A lone aspartate stood out in the binding site of the YCII-related domain-containing protein from Duganella guangzhouensis. It was the only charged residue in a patch made largely of prolines, alanines and bigger hydrophobic side chains. A nanobody directed at this patch was edited in steps, each made on the best design so far, called the incumbent. Every structure and binding outcome here was predicted, and none was measured.

Target sequence: MTRVTFLARRSVMPTTKYVLFYKPDPAAFPKAGALFPSHVAHFSAFREQGRLISFGAFADLVGHGSMGIFPSKADAEEFVKNDPFVKEGIVATHEIREWTDSVG

Starting nanobody: QVQLQESGGGLVQAGGSLRLSCAASGSISIFNILGWYRQAPGKLRELVAAISRLGTTVYADSVKGRFTISRDNAKNTVYLQMNSLKAEDTAVYYCNAFRYRGLSFDLYWGQGTQVTVSS

Structure prediction before any mutation:
Amino acid sequence: MTRVTFLARRSVMPTTKYVLFYKPDPAAFPKAGALFPSHVAHFSAFREQGRLISFGAFADLVGHGSMGIFPSKADAEEFVKNDPFVKEGIVATHEIREWTDSVG
Amino acid sequence: QVQLQESGGGLVQAGGSLRLSCAASGSISIFNILGWYRQAPGKLRELVAAISRLGTTVYADSVKGRFTISRDNAKNTVYLQMNSLKAEDTAVYYCNAFRYRGLSFDLYWGQGTQVTVSS
Repeated sequence: MTRVTFLARRSVMPTTKYVLFYKPDPAAFPKAGALFPSHVAHFSAFREQGRLISFGAFADLVGHGSMGIFPSKADAEEFVKNDPFVKEGIVATHEIREWTDSVG
Repeated sequence: QVQLQESGGGLVQAGGSLRLSCAASGSISIFNILGWYRQAPGKLRELVAAISRLGTTVYADSVKGRFTISRDNAKNTVYLQMNSLKAEDTAVYYCNAFRYRGLSFDLYWGQGTQVTVSS
């Protein structure tokens, strides 16, 4: 049953990804409005170049912040370095973790 | 658009208490963060307390243990209970609401309420 096995393997194809976690500084949130268009331009450019897989916020922004998923550690690191939200202190801290994506 | 209206400010002796209220003209359950900020004359506006949609709170170090933020979604109101007030707490207090919408967000401020703590 080679065709069934091949199809099952094609539906899940493990890869290595890098997950960026942002922790916000709530004191800086009032600045986010003016900076938000540049933040959107930043993650949109990364996505258009294939350097960002997903980006968004947790429901509990204060407690859990936001995250992005990247194809490489270098992409995640450059994203942080050039993010207006990091440069202007809206993001207080960040962490990048290597992640085995079981499904692809 | 949501409008925010603070009330409950005033003159109080050091060591006293005040409770600030922030009434919203619409549902507060949609906001990711609700908060209180303050600004004293000649100083930058600073965070006092914030509360997330799911109830996680954060406080400025200068108010921890003395101030409590809370919310009542049914009344569309955010509260700041201020106990053990000090002269350094004298400021205009602003209610703030923030909603993240993915590609945009909404940021609302109240008009402010004066709190004056006399020695």

Residues were numbered sequentially along each chain, without an antibody scheme. In the starting model, the aspartate, D60, accepted hydrogen bonds from S52 and T56 in the binder's CDR2. CDR1 lay against target F29, L61 and V62, CDR3 reached the helix bearing F36, and the framework met P26, A27 and P30.

## Step 1: Y100I

Binder Y100, in CDR3, rested against target F36 and A57. Changing it to isoleucine was predicted to be neutral for binding, and the starting design remained the incumbent. I100 kept F36 but lost A57, while binder L103 reached target V40, perhaps in compensation.

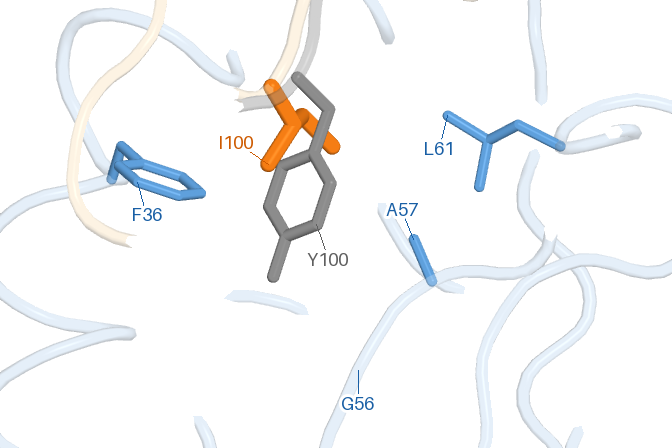
Y100I beside target F36, G56, A57 and L61, with the old side chain in gray, the new one in orange and target residues in blue. Only one of the repeated predictions is pictured each time, with dashes for its possible hydrogen bonds; the discussion ignores those that don't recur across predictions.

## Step 2: N32V

In CDR1, binder N32 lay against target L61. In silico, N32V raised affinity, and the variant became the incumbent. Valine itself only grazed L61, but contacts shifted elsewhere. Binder F98 moved from target L61 to P30, binder F105 traded G33 for F29, binder L103 gained V40, and binder V58 lost V62. The benefit may have come from this resettling of the interface.

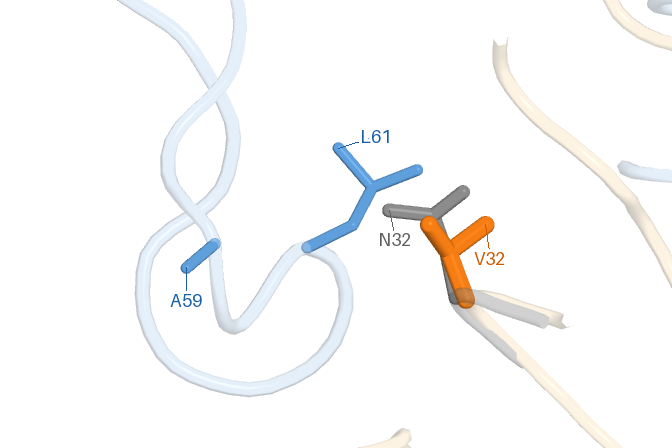
N32V with target A59 and L61.

## Step 3: Y100I

Binder Y100 still touched target F36 and A57 when isoleucine was tried again, now alongside V32. With Y100I in place, predicted binding was far weaker than for the incumbent, and the edit was dropped. No reliable binding pose emerged, so contacts could not explain the loss. The effect of this edit apparently depended on the surrounding sequence.

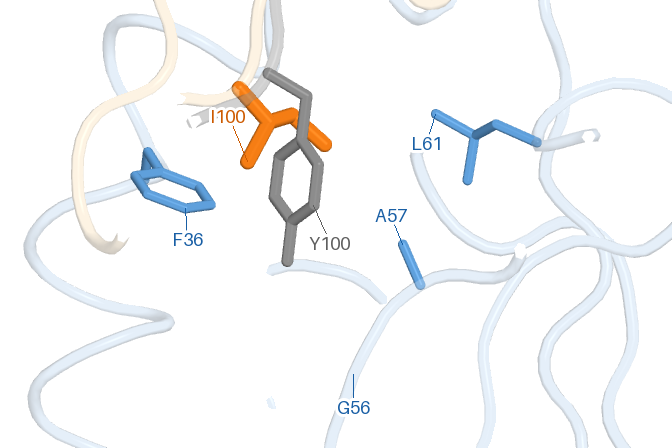
Y100I with target F36, G56, A57 and L61.

## Step 4: T56S

Binder T56, in CDR2, hydrogen-bonded to target D60 and touched G63. When introduced into this binder, T56S impaired modelled binding, so threonine stayed. Serine preserved the hydrogen bond but lost G63, and binder F105 lost target F29. Threonine's methyl group probably supplied packing that a hydroxyl alone could not.

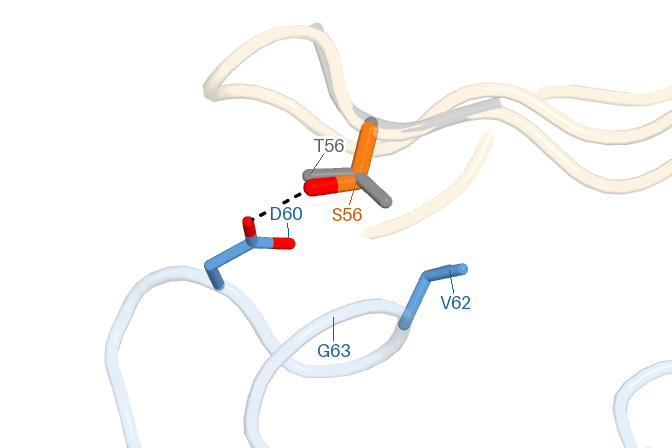
T56S with target D60, V62 and G63.

## Step 5: L107Q

Binder L107, in CDR3, sat against target P30. The L107Q variant was compared with the incumbent, and its computed binding was judged better, so it was carried forward. Glutamine stayed against P30 and added a hydrogen bond to its backbone. The likely advantage was an amide able to donate to the proline's carbonyl, which leucine cannot do.

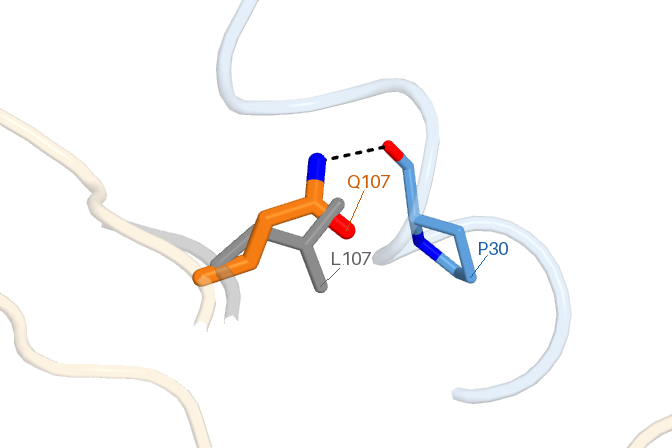
L107Q with target P30.

## Step 6: T56K

Binder T56 now touched target V62 as well as G63, while still bonding to D60. T56K seemed to diminish predicted affinity and was set aside. Lysine retained only V62, and binder V58 lost target P26. Although a positive charge might be expected to pair with D60, the long side chain was probably less well placed to meet it than the short hydroxyl had been.

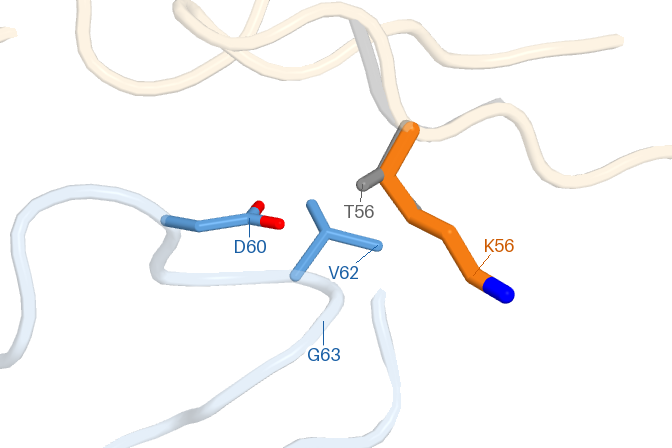
T56K with target D60, V62 and G63.

## Step 7: F105I

The ring of binder F105, in CDR3, lay among target F29, A32 and F36. F105I was predicted to be unfavorable for binding and was not kept. Isoleucine touched A32, G33 and F36 but missed F29, and binder F98 lost target P30. A shorter, branched side chain probably filled this space less well.

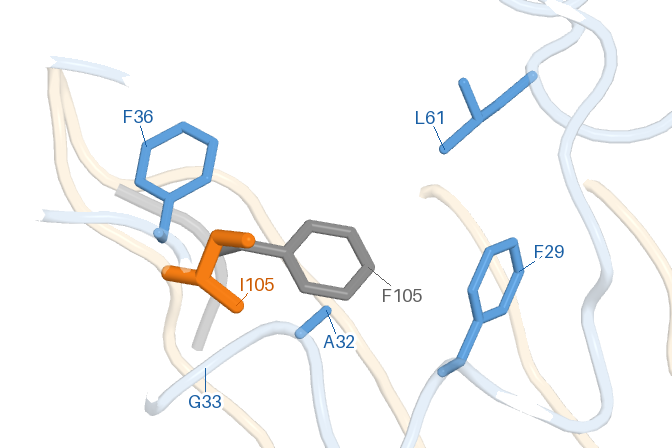
F105I with target F29, A32, G33, F36 and L61.

## Step 8: I33V

Binder I33, in CDR1, fitted against the hydrophobic cluster of target F29, L61 and V62. In silico, I33V increased affinity, giving a new incumbent. Valine touched the same residues, so the contacts did not explain the gain. Removing a carbon may have eased a tight fit.

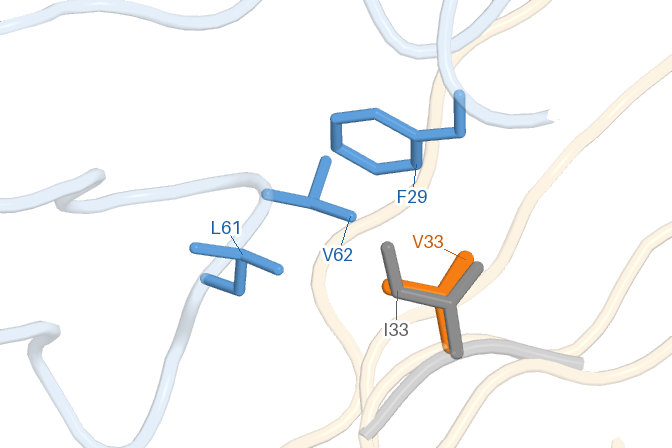
I33V with target F29, L61 and V62.

## Step 9: F105M

By this point binder F105 touched target L61 in addition to F29, A32 and F36. With F105M in place, modelled binding was about the same as for the incumbent, which was retained. Methionine met A32, G33 and F36. Binder Q107 left target P30 to bond with the backbone of F29, binder F98 shifted from P30 to L61, and binder L103 gained F43. Isoleucine had touched the same residues as methionine and fared worse, so length and flexibility may have mattered, although the incumbent had also changed.

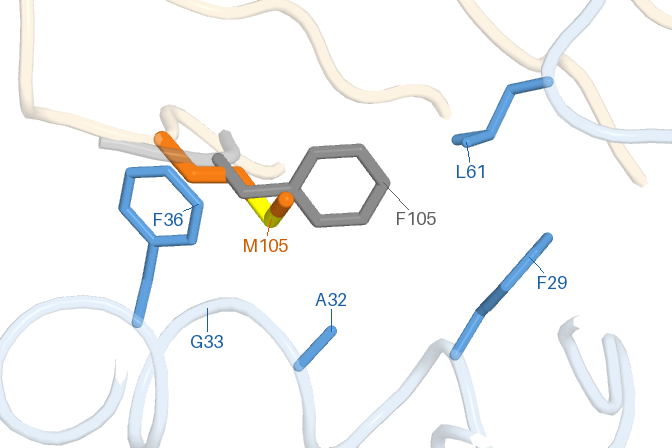
F105M with target F29, A32, G33, F36 and L61.

## Step 10: S29L

Binder S29, in CDR1, had no consistent contact with the target. When introduced, S29L had no appreciable effect on predicted binding and was not adopted. Leucine found no lasting partner either, so its added hydrophobic surface presumably went unused.

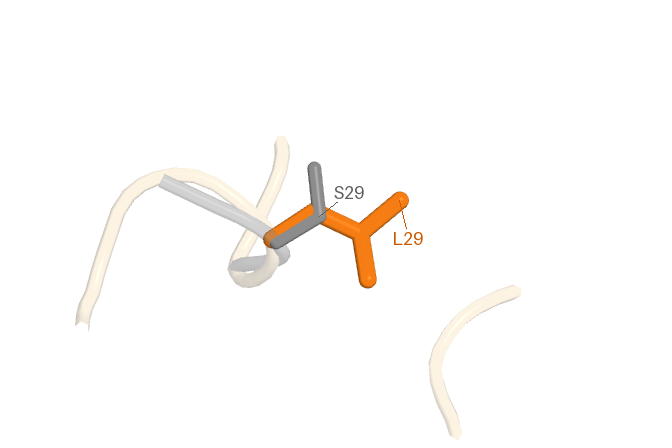
S29L, with no target residue close enough to be drawn.

## Step 11: Q107Y

Binder Q107 leaned on target P30 and hydrogen-bonded to its backbone. Set against the incumbent, the Q107Y variant was judged far worse in computed binding, and glutamine stayed. Tyrosine gave up P30 and touched G33 instead, while binder F105 lost target F29 and L61. The bulky ring probably disturbed neighboring CDR3 packing as well as forfeiting the hydrogen bond.

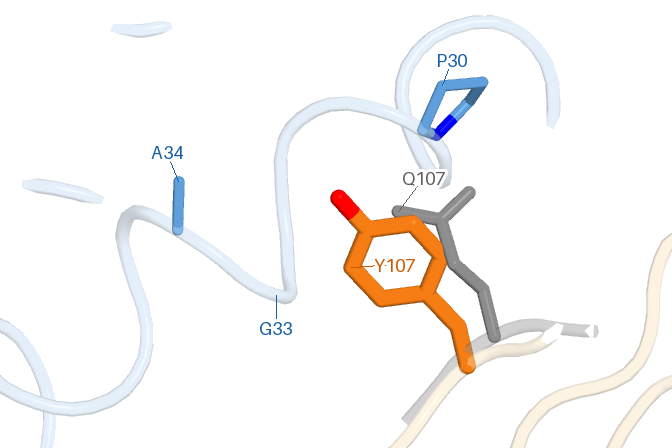
Q107Y with target P30, G33 and A34.

## Step 12: R53Y

Binder R53, in CDR2, only brushed target A59. R53Y seemed to leave predicted affinity intact, and the incumbent stood. Tyrosine was just as marginal a contact, while binder L103 gained target F43 and binder V33 lost L61. The position appeared too peripheral for its charge to matter much.

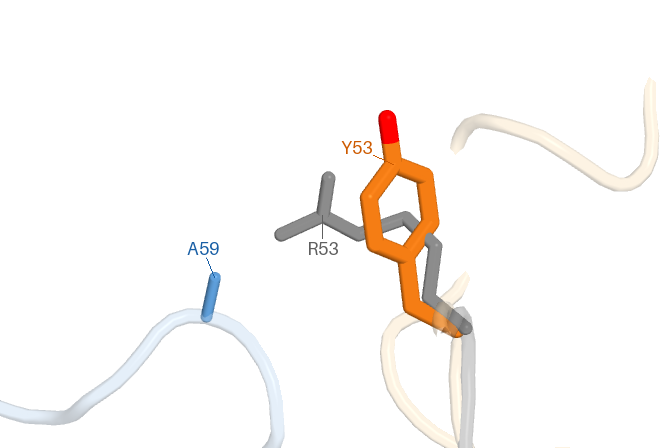
R53Y with target A59.

## Step 13: S52N

Binder S52, in CDR2, hydrogen-bonded to target D60 and lay against V62. S52N was predicted to be strongly unfavorable for binding and was rejected. Asparagine kept those interactions, but binder T56 lost its bond to D60, binder L54 lost A59, and binder V33 lost L61. The larger amide probably displaced its neighbors from their arrangement around the aspartate.

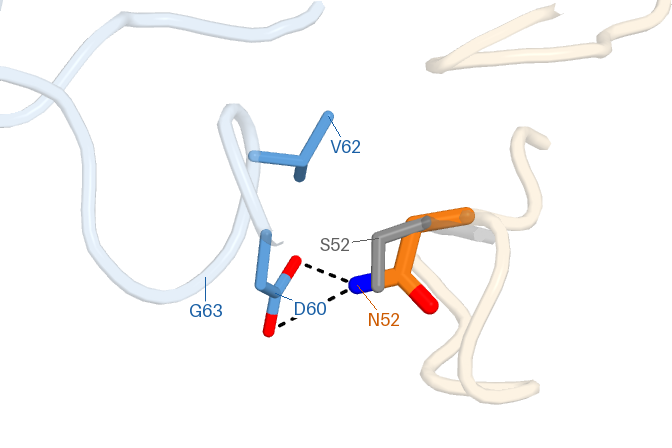
S52N with target D60, V62 and G63.

## Step 14: S104E

Binder S104, in CDR3, made only glancing contact with target F36. In silico, S104E left affinity essentially unchanged, and serine was retained. Glutamate likewise skimmed F36, and its charge presumably remained in solvent.

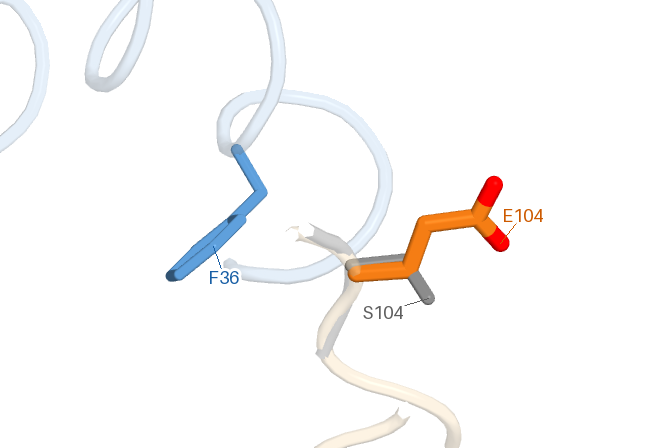
S104E with target F36.

## Step 15: F105D

The adjacent binder residue, F105, nestled among target F29, A32, F36 and L61. With F105D in place, predicted binding was far weaker than for the incumbent, and the edit was discarded. Aspartate retained only F36. Binder F98 lost target P30, binder L103 moved from V40 to F43, and the hydrogen bond from binder Q107 switched from the backbone of P30 to that of F29. A short carboxylate probably left the hydrophobic surface poorly covered and was costly to remove from water.

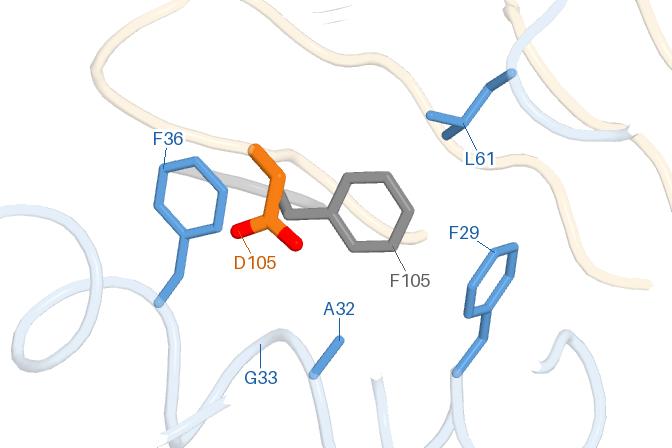
F105D with target F29, A32, G33, F36 and L61.

## Step 16: Y100L

Binder Y100 remained against target F36 and A57. When introduced into this binder, Y100L made little difference to modelled binding, so tyrosine stayed. Leucine held F36 without A57, binder L103 gained target F43, and binder V33 lost L61. The aromatic ring thus appeared dispensable, and the loss in step 3 may have reflected isoleucine's branching near the backbone in that particular setting.

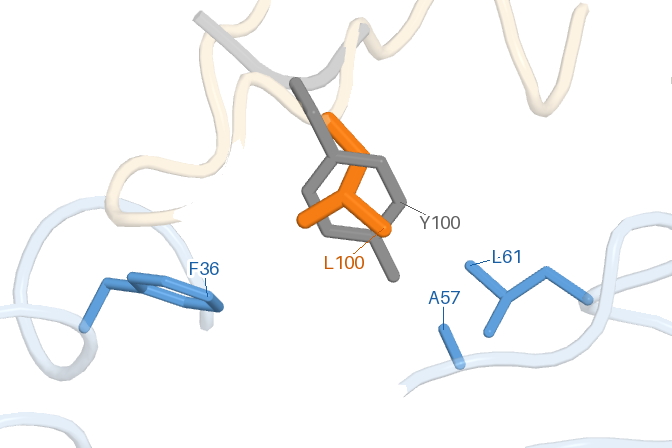
Y100L with target F36, A57 and L61.

## The design and its target

The best design overall carried N32V, I33V and L107Q. Its predicted binding was far better than that of the start, and its interface was modelled with confidence.

Final nanobody: QVQLQESGGGLVQAGGSLRLSCAASGSISIFVVLGWYRQAPGKLRELVAAISRLGTTVYADSVKGRFTISRDNAKNTVYLQMNSLKAEDTAVYYCNAFRYRGLSFDQYWGQGTQVTVSS

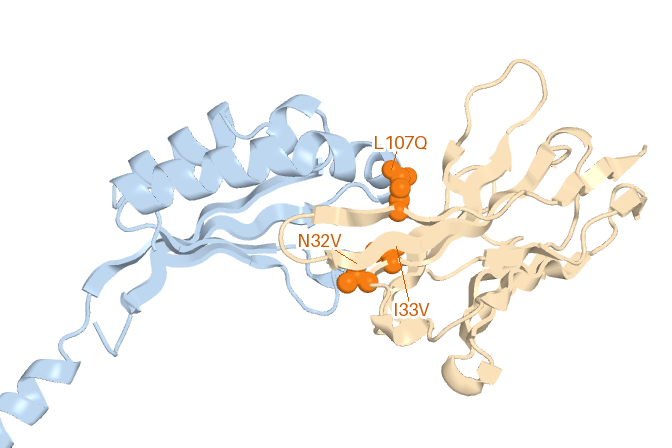
The whole final complex, with the target in pale blue, the binder in pale orange and the side chains changed by N32V, I33V and L107Q as orange spheres.

The predictions favored hydrophobic coverage of this target, with a few closely fitted polar groups. Target D60 was best served by the small hydroxyl side chains of binder S52 and T56, and the backbone of target P30 by glutamine at binder position 107. In CDR1, valine was preferred at 32 and at 33, where it faced target F29, L61 and V62. Near target F36, binder position 105 called for a large nonpolar residue, phenylalanine or methionine, while 100 accepted tyrosine or leucine. Framework Y37, L47 and W109 covered the target's prolines but were never varied.

Edits at the peripheral binder positions 29, 53 and 104 brought no predicted gain. The models argued against asparagine at 52, serine or lysine at 56, isoleucine at 100 alongside V32, tyrosine at 107, and isoleucine or, especially, aspartate at 105.